Reading a binder interface: variants of a minibinder against a biotin/lipoyl attachment domain

The target is a biotin/lipoyl attachment domain-containing protein from Actinomycetes, and the chain used here may be only one domain of it. Domains of this family typically carry their cofactor on a lysine. Everything below, structures and outcomes alike, is computed; nothing has been measured in an assay.

Target sequence: MTEIDVVVPRWGLTMDDATFVGWLVQVGDTVGEGEALAEVETDKTTADLPSPAAGVVTATLVAAGDEVVPGQVVGRIAAGPAAPAT

The site combines strand residues (T19 to W23, D29, E39, E41, T46 and G65 to E67) with loop residues (L24 to Q26, A63 and A64). It offers small and greasy patches ringed by acidic side chains. The binder is a 92-residue helical minibinder.

Starting binder sequence: SSKEDEEFAKYAAQQIQKFASFIKKNPKSSKKLKILLDSLIILYKKFVAAIKEHKKHNSKSTSKKLKKLKRLAKRYIKRIYALIQAEIAAAQ

Predicted structure:
Amino acid sequence: MTEIDVVVPRWGLTMDDATFVGWLVQVGDTVGEGEALAEVETDKTTADLPSPAAGVVTATLVAAGDEVVPGQVVGRIAAGPAAPAT
Amino acid sequence: SSKEDEEFAKYAAQQIQKFASFIKKNPKSSKKLKILLDSLIILYKKFVAAIKEHKKHNSKSTSKKLKKLKRLAKRYIKRIYALIQAEIAAAQ
Repeated sequence: MTEIDVVVPRWGLTMDDATFVGWLVQVGDTVGEGEALAEVETDKTTADLPSPAAGVVTATLVAAGDEVVPGQVVGRIAAGPAAPAT
Repeated sequence: SSKEDEEFAKYAAQQIQKFASFIKKNPKSSKKLKILLDSLIILYKKFVAAIKEHKKHNSKSTSKKLKKLKRLAKRYIKRIYALIQAEIAAAQ
């Protein structure tokens, strides 16, 4: 079992000030790799925050309306060594 | 202005009550609707607190925070309303 950080990626050329819009999932949910976990709003657009792995959401560390920056850890996924392939 | 922000807080509270009532009356409403409403409630509470902080400090920082929270709350209200309408249509 591996805990993987969900981090805010850098969307576009300038992103020094972004707002966490809200979660689309909750702790305990099973998610797939690339599944939209949340939305983040930049000065130009709203982007989905994709899951870095298949697994179970174990932490949501920010809430709707919080300011976030690229690279910030906002959650965690518990992924298995051979993450469920089903 | 402060009056416009307080009027929006009142409006948002009314919308939250309507959305919560819809969910209570429709126990098969989607999980997504419930998650979005929970986020709107958080944004609303943050917005109300930000009004108080802006009245106290009246800074560029507190003004920017108010504008962001208001914009996000407006977007959530629109999104939740649209999702409710879609769920009503699907049930017909």

In the starting model, two binder helices face the target. On helix 2, K31 packs against Q26 and pairs with D29, I35 covers L24, L43 covers A64, and K46 pairs with D66 while hydrogen-bonding to the backbone of A64. On helix 3, K68 packs on T19 and pairs with E67, R71 pairs with E41, R75 hydrogen-bonds to T46, Y76 meets V21, and R79 pairs with E39.

Each variant is built from the parent sequence, meaning the best design so far, and is compared with it. Try to answer each question before reading on.

If you can, please tell me: with the I35T variant, does the binder become less sticky toward the target?

Prediction: yes, less sticky. In the parent sequence, I35 on helix 2 packs against the target's L24. The model does not place T35 reliably, so its contacts are unknown. A likely reason is that threonine is smaller and more polar, a poorer partner for a greasy leucine. The parent sequence stays.

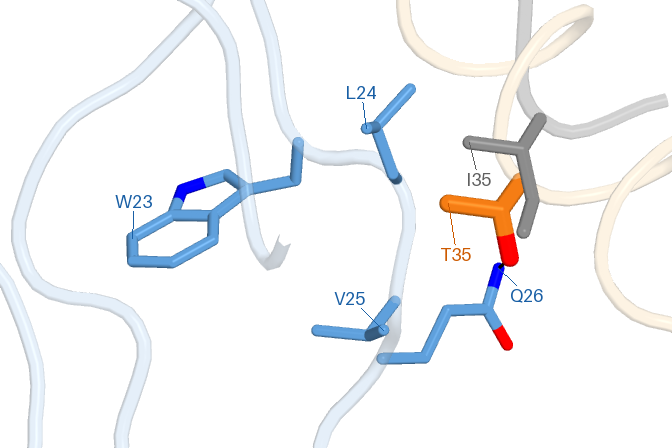
Close-up of I35T, with the old side chain gray, the new one orange, and target residues W23, L24, V25 and Q26 blue. Throughout, dashed lines are the polar contacts of just the one model drawn; only those that persist from model to model count as bonds in the text.

Does K46H strengthen how the binder holds onto the target?

Prediction: no, binding gets much weaker. K46, on helix 2, forms a salt bridge with the target's D66 and a hydrogen bond to the backbone of A64. The position of H46 is uncertain. Histidine is mostly uncharged at neutral pH, so the pairing with D66 is probably weakened or lost. The parent sequence is unchanged.

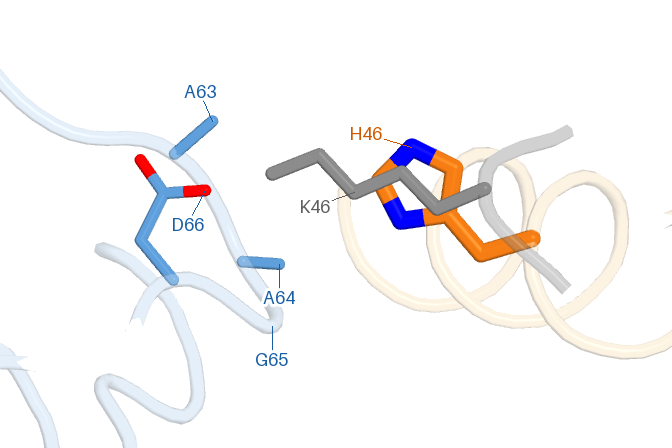
Close-up of K46H beside target residues A63, A64, G65 and D66.

Before I put L43W on the order sheet, tell me: does it hurt binding to the target?

Prediction: yes, binding suffers badly. L43, on helix 2, rests on the target's small A64. No dependable placement emerges for W43, but tryptophan is much bulkier than leucine and may not fit the space available. The parent sequence stays in place.

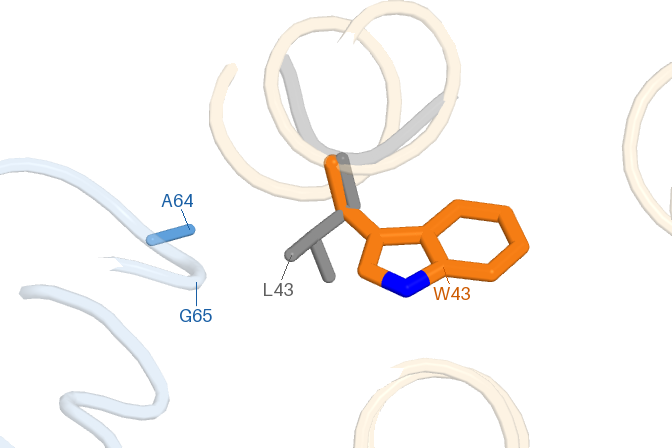
Close-up of L43W beside target residues A64 and G65.

Is the L72Q variant worth synthesizing if my goal is tighter binding?

Prediction: no, it probably binds worse. L72, on helix 3, makes only light contact with the target's T19, V21, E41 and G65. Where Q72 goes is unclear. Even a lightly used position can matter, and here the likely cost is swapping a greasy side chain for a polar one. The mutation is not kept.

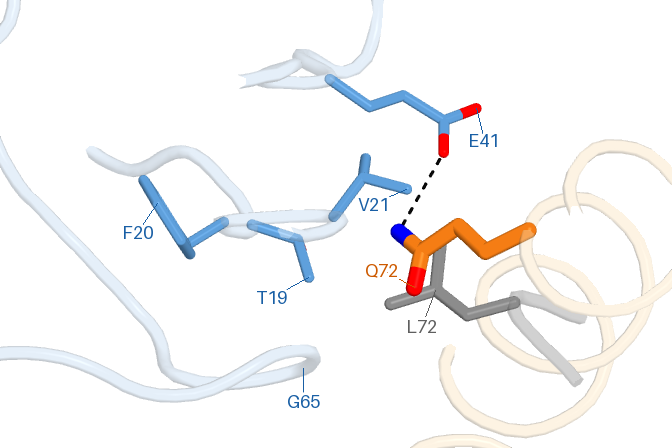
Close-up of L72Q beside target residues T19, F20, V21, E41 and G65.

If you can, please tell me: with the Y76E variant, does the binder become less sticky toward the target?

Prediction: no, about equally sticky. Y76, on helix 3, packs on the target's V21 and hydrogen-bonds to its backbone. E76 loses both contacts and brings a negative charge near the target's E39, while the binder's R79 gains packing against E39. One might expect a penalty; the contacts do not fully explain why none appears. With no gain, the parent sequence stays.

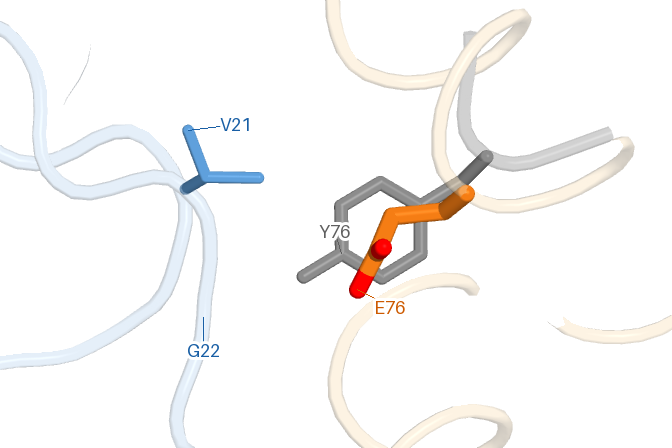
Close-up of Y76E beside target residues V21 and G22.

Does L72N/Y76R strengthen how the binder holds onto the target?

Prediction: no, binding gets weaker. Both positions are on helix 3: L72 lightly touches T19, V21, E41 and G65 of the target, and Y76 engages V21. Neither new side chain is placed with confidence, and this pair alone cannot show which mutation does the damage. The parent sequence carries on.

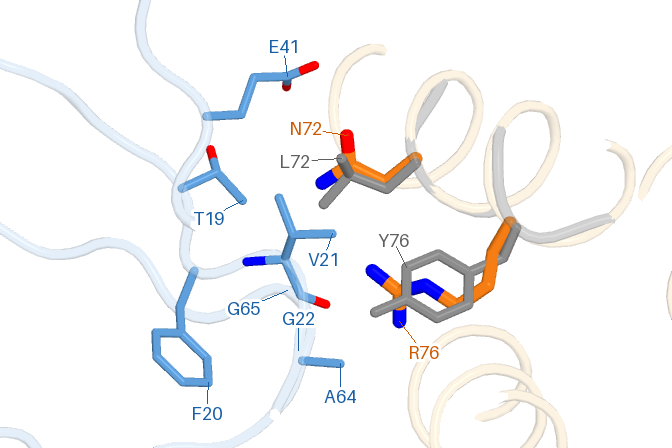
L72N and Y76R, laid onto the earlier design's pose, beside target residues T19, F20, V21, G22, E41, A64 and G65.

Before I put R75W on the order sheet, tell me: does it hurt binding to the target?

Prediction: yes, binding suffers. R75, on helix 3, hydrogen-bonds to the target's T46. W75 has no trustworthy position in the model. Tryptophan lacks arginine's charge and has less capacity for hydrogen bonding, which may be why it serves poorly here. The arginine remains.

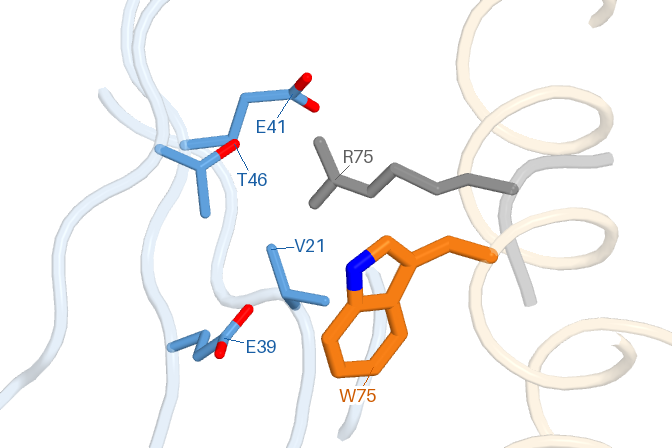
Close-up of R75W beside target residues V21, E39, E41 and T46.

Is the R79K variant worth synthesizing if my goal is tighter binding?

Prediction: probably not; binding looks about unchanged. R79, near the end of helix 3, forms a salt bridge with the target's E39, and K79 forms it too. Both side chains are positively charged, which plausibly explains the tie. The parent sequence keeps its arginine.

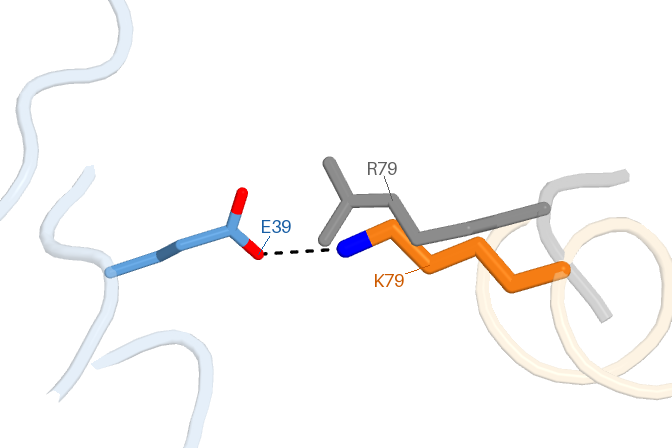
Close-up of R79K beside target residue E39.

If you can, please tell me: with the K31L/L69R variant, does the binder become less sticky toward the target?

Prediction: yes, far less sticky. K31, on helix 2, packs on the target's Q26 and pairs with D29; L69, on helix 3, has no steady target contact. Neither replacement is modelled reliably. Leucine cannot form a salt bridge with D29, a plausible part of the loss, but the two mutations are not separated. Neither is kept.

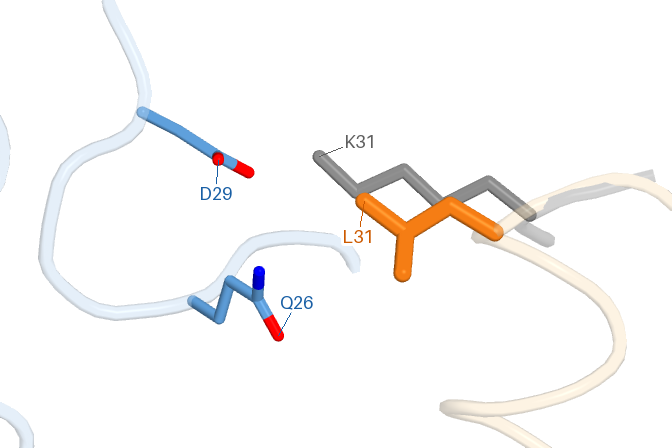
Close-up of K31L beside target residues Q26 and D29.

Does L43F/K68A strengthen how the binder holds onto the target?

Prediction: no, binding gets much weaker. L43 sits against the target's A64 from helix 2, while K68, on helix 3, packs on T19 and pairs with E67. The new side chains have no clear placement. Alanine is uncharged, so the link to E67 should go, yet F43 could be just as responsible. The parent sequence holds.

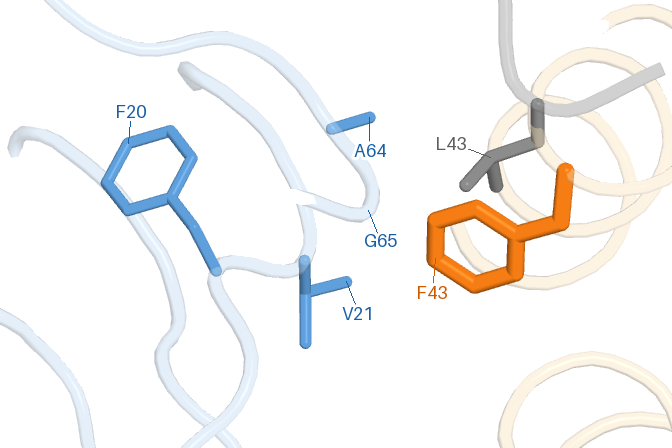
Close-up of L43F beside target residues F20, V21, A64 and G65.

Before I put I35F on the order sheet, tell me: does it hurt binding to the target?

Prediction: yes, binding suffers. I35 packs on the target's L24, and the model is unsure where F35 would sit. Phenylalanine is greasy too, so polarity cannot be the problem this time; its larger, flat ring may simply fit less well. Isoleucine stays.

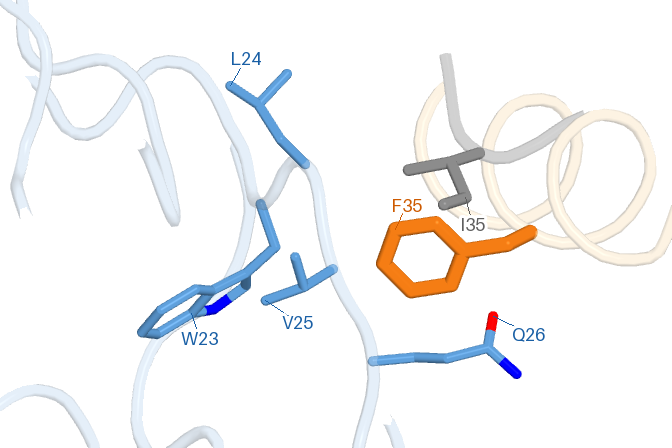
Close-up of I35F beside target residues W23, L24, V25 and Q26.

Is the L72N variant worth synthesizing if my goal is tighter binding?

Prediction: no, it probably binds worse. L72 makes only light contact with T19, V21, E41 and G65 of the target, and N72 cannot be placed confidently. As with L72Q, a polar side chain seems a poor substitute for a greasy one. This mutation is harmful alone, so it could account for the loss seen with L72N/Y76R, though Y76R is still untested by itself. L72 stays.

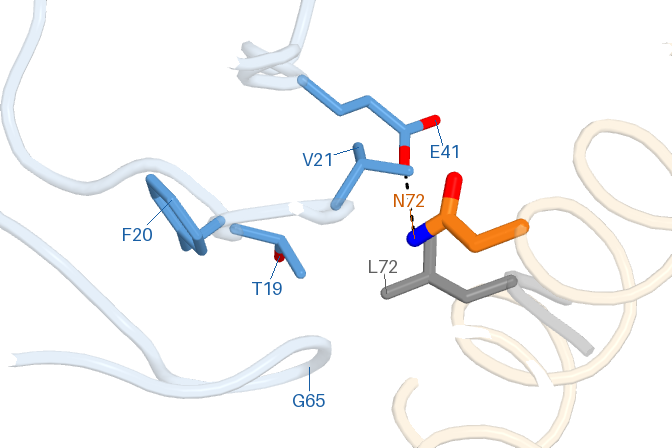
Close-up of L72N beside target residues T19, F20, V21, E41 and G65.

If you can, please tell me: with the S39N variant, does the binder become less sticky toward the target?

Prediction: no, it becomes far stickier. S39, on helix 2, only grazes the target's G22, W23 and A64. N39 packs on G22 and A64 and hydrogen-bonds to the backbone of W23. Asparagine is larger than serine yet still polar, which probably lets it do both jobs. S39N is carried forward into a new parent sequence.

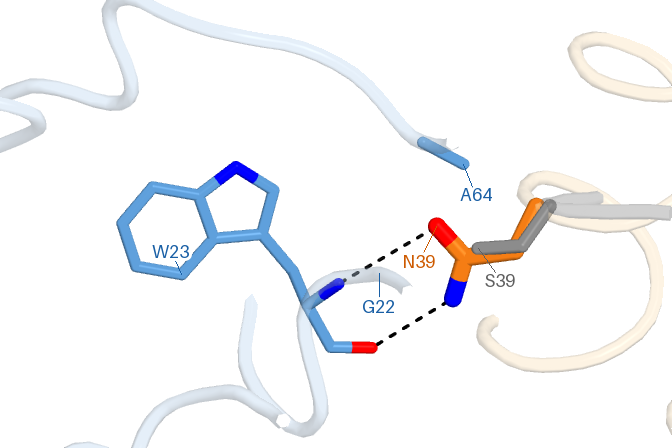
Close-up of S39N beside target residues G22, W23 and A64.

Does K31H/N39I strengthen how the binder holds onto the target?

Prediction: no, binding gets much weaker. In the parent sequence, K31 packs on the target's Q26 and pairs with D29, while N39 packs on G22 and A64 and hydrogen-bonds to the backbone of W23. Neither new side chain settles into a reliable position. Isoleucine's side chain cannot hydrogen-bond, a likely cost at 39, but K31H may contribute as well. Both mutations are dropped.

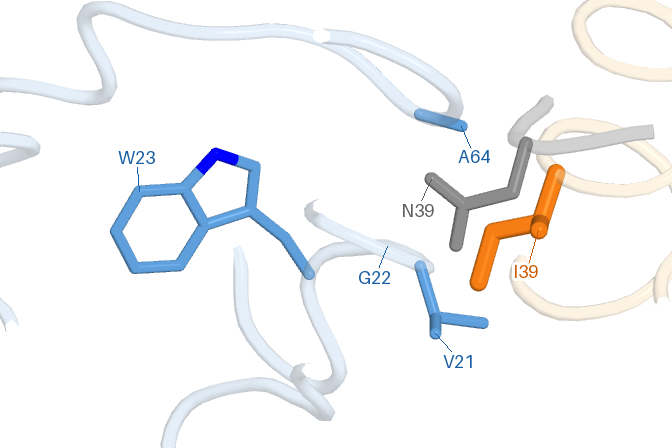
Close-up of N39I beside target residues V21, G22, W23 and A64.

Before I put R71K/Y76H on the order sheet, tell me: does it hurt binding to the target?

Prediction: no, it actually helps. Both positions are on helix 3. R71 pairs with the target's E41; K71 keeps that salt bridge and also packs on E41. Y76 packs on V21, and so does H76. The contacts change little, so they only hint at the reason, and the gain cannot be assigned to either mutation. Both join the parent sequence.

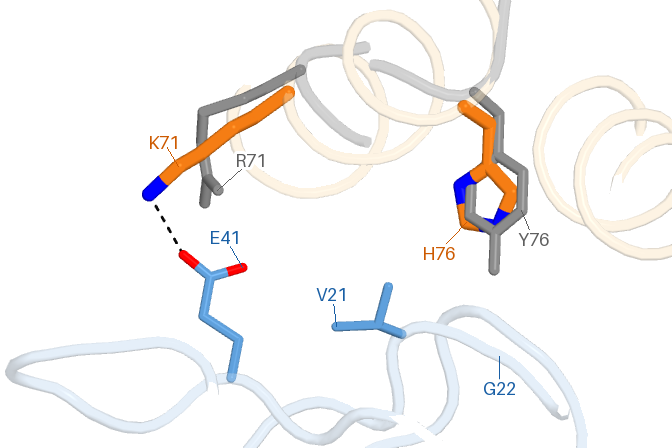
Close-up of R71K and Y76H beside target residues V21, G22 and E41.

Is the I42V/K46V variant worth synthesizing if my goal is tighter binding?

Prediction: no, it probably binds far worse. On helix 2, I42 packs on the target's A63, and K46 holds D66 and the backbone of A64. V42 and V46 make only glancing contact. Elsewhere, N39 loses its packing on A64 and K68 its salt bridge with E67, while L72 gains packing on T19 and E41. Valine's lack of charge at 46 likely matters, but the share due to I42V is unknown. The parent sequence stays.

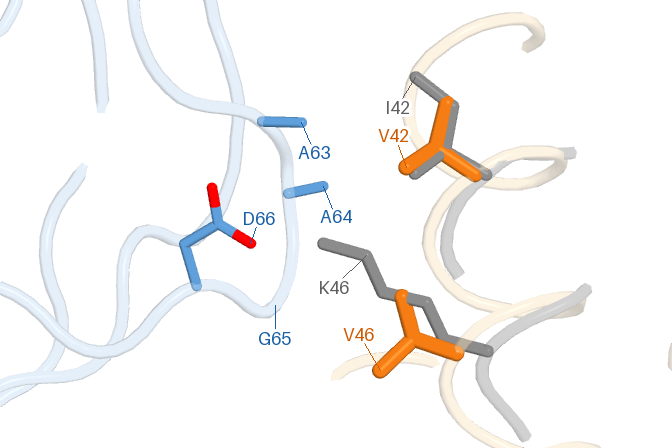
Close-up of I42V and K46V beside target residues A63, A64, G65 and D66.

If you can, please tell me: with the K31R/K46Y variant, does the binder become less sticky toward the target?

Prediction: yes, far less sticky. R31 keeps both of K31's contacts, packing on the target's Q26 and pairing with D29. Y46 packs on A64, G65 and D66 and hydrogen-bonds to D66, but gives up the salt bridge and the hydrogen bond to the backbone of A64. The lost charge pairing is the likelier culprit, though the mutations were not split. Neither is retained.

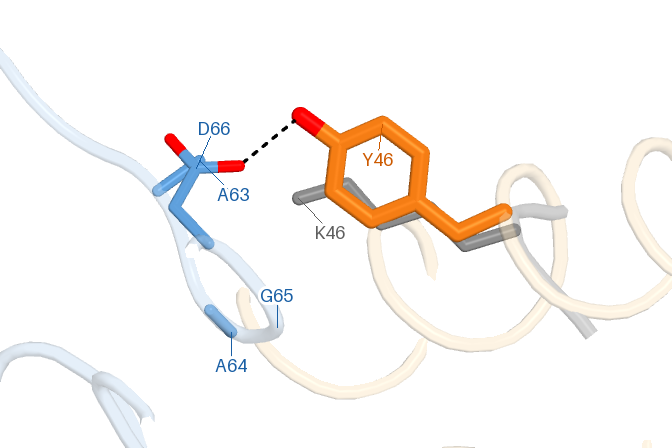
Close-up of K46Y beside target residues A63, A64, G65 and D66.

Does N39G/L43Q strengthen how the binder holds onto the target?

Prediction: no, binding gets much weaker. N39 packs on the target's G22 and A64 and hydrogen-bonds to the backbone of W23; L43 packs on A64. The model gives no firm position for either replacement. Glycine has no side chain to make N39's contacts, and glutamine is more polar than leucine, so either change could hurt. The parent sequence stands.

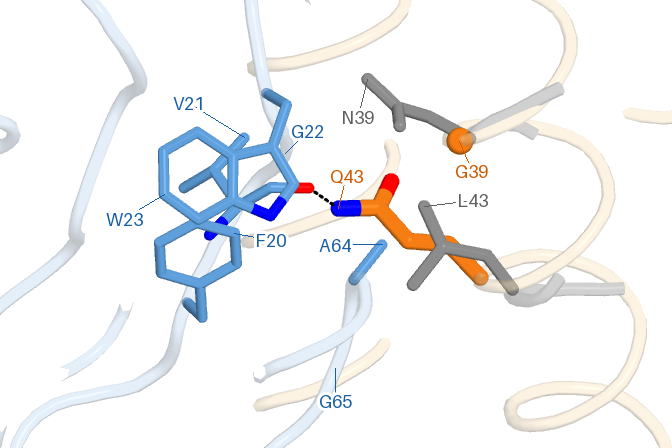
Close-up of N39G and L43Q beside target residues F20, V21, G22, W23, A64 and G65.

The overall best is therefore the starting design with S39N, R71K and Y76H, predicted to bind far better than the start.

Final binder sequence: SSKEDEEFAKYAAQQIQKFASFIKKNPKSSKKLKILLDNLIILYKKFVAAIKEHKKHNSKSTSKKLKKLKKLAKRHIKRIYALIQAEIAAAQ

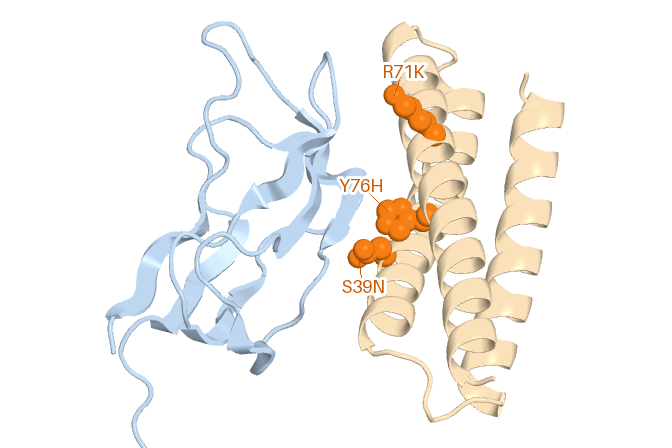
The whole final complex, with the target pale blue, the binder pale orange, and the side chains that differ from the start shown as orange spheres.

So what does this target want from a binder? The predictions favor positive charge facing its acidic residues. K46, opposite D66, is the clearest case: histidine alone was far worse, and valine and tyrosine each failed in pairs. At 71 and 79, lysine and arginine both keep their salt bridges, with E41 and E39. K31 and K68 look useful opposite D29 and E67, but they were only changed alongside other mutations. R75 is best left as arginine, facing T46, rather than tryptophan.

Between these charges, the predictions favor greasy side chains of the right size: isoleucine at 35, against L24, and leucine at 43, against A64. Avoid oversized rings at both, and polar replacements at 35 and 72; the polar swap at 43 was tested only in a pair. I42 is probably worth keeping over A63, with the same caution.

Position 39 favors asparagine, which reaches G22, A64 and the backbone of W23. Position 76, near V21, seems more forgiving: glutamate was neutral, and histidine belongs to an improved pair whose credit remains shared.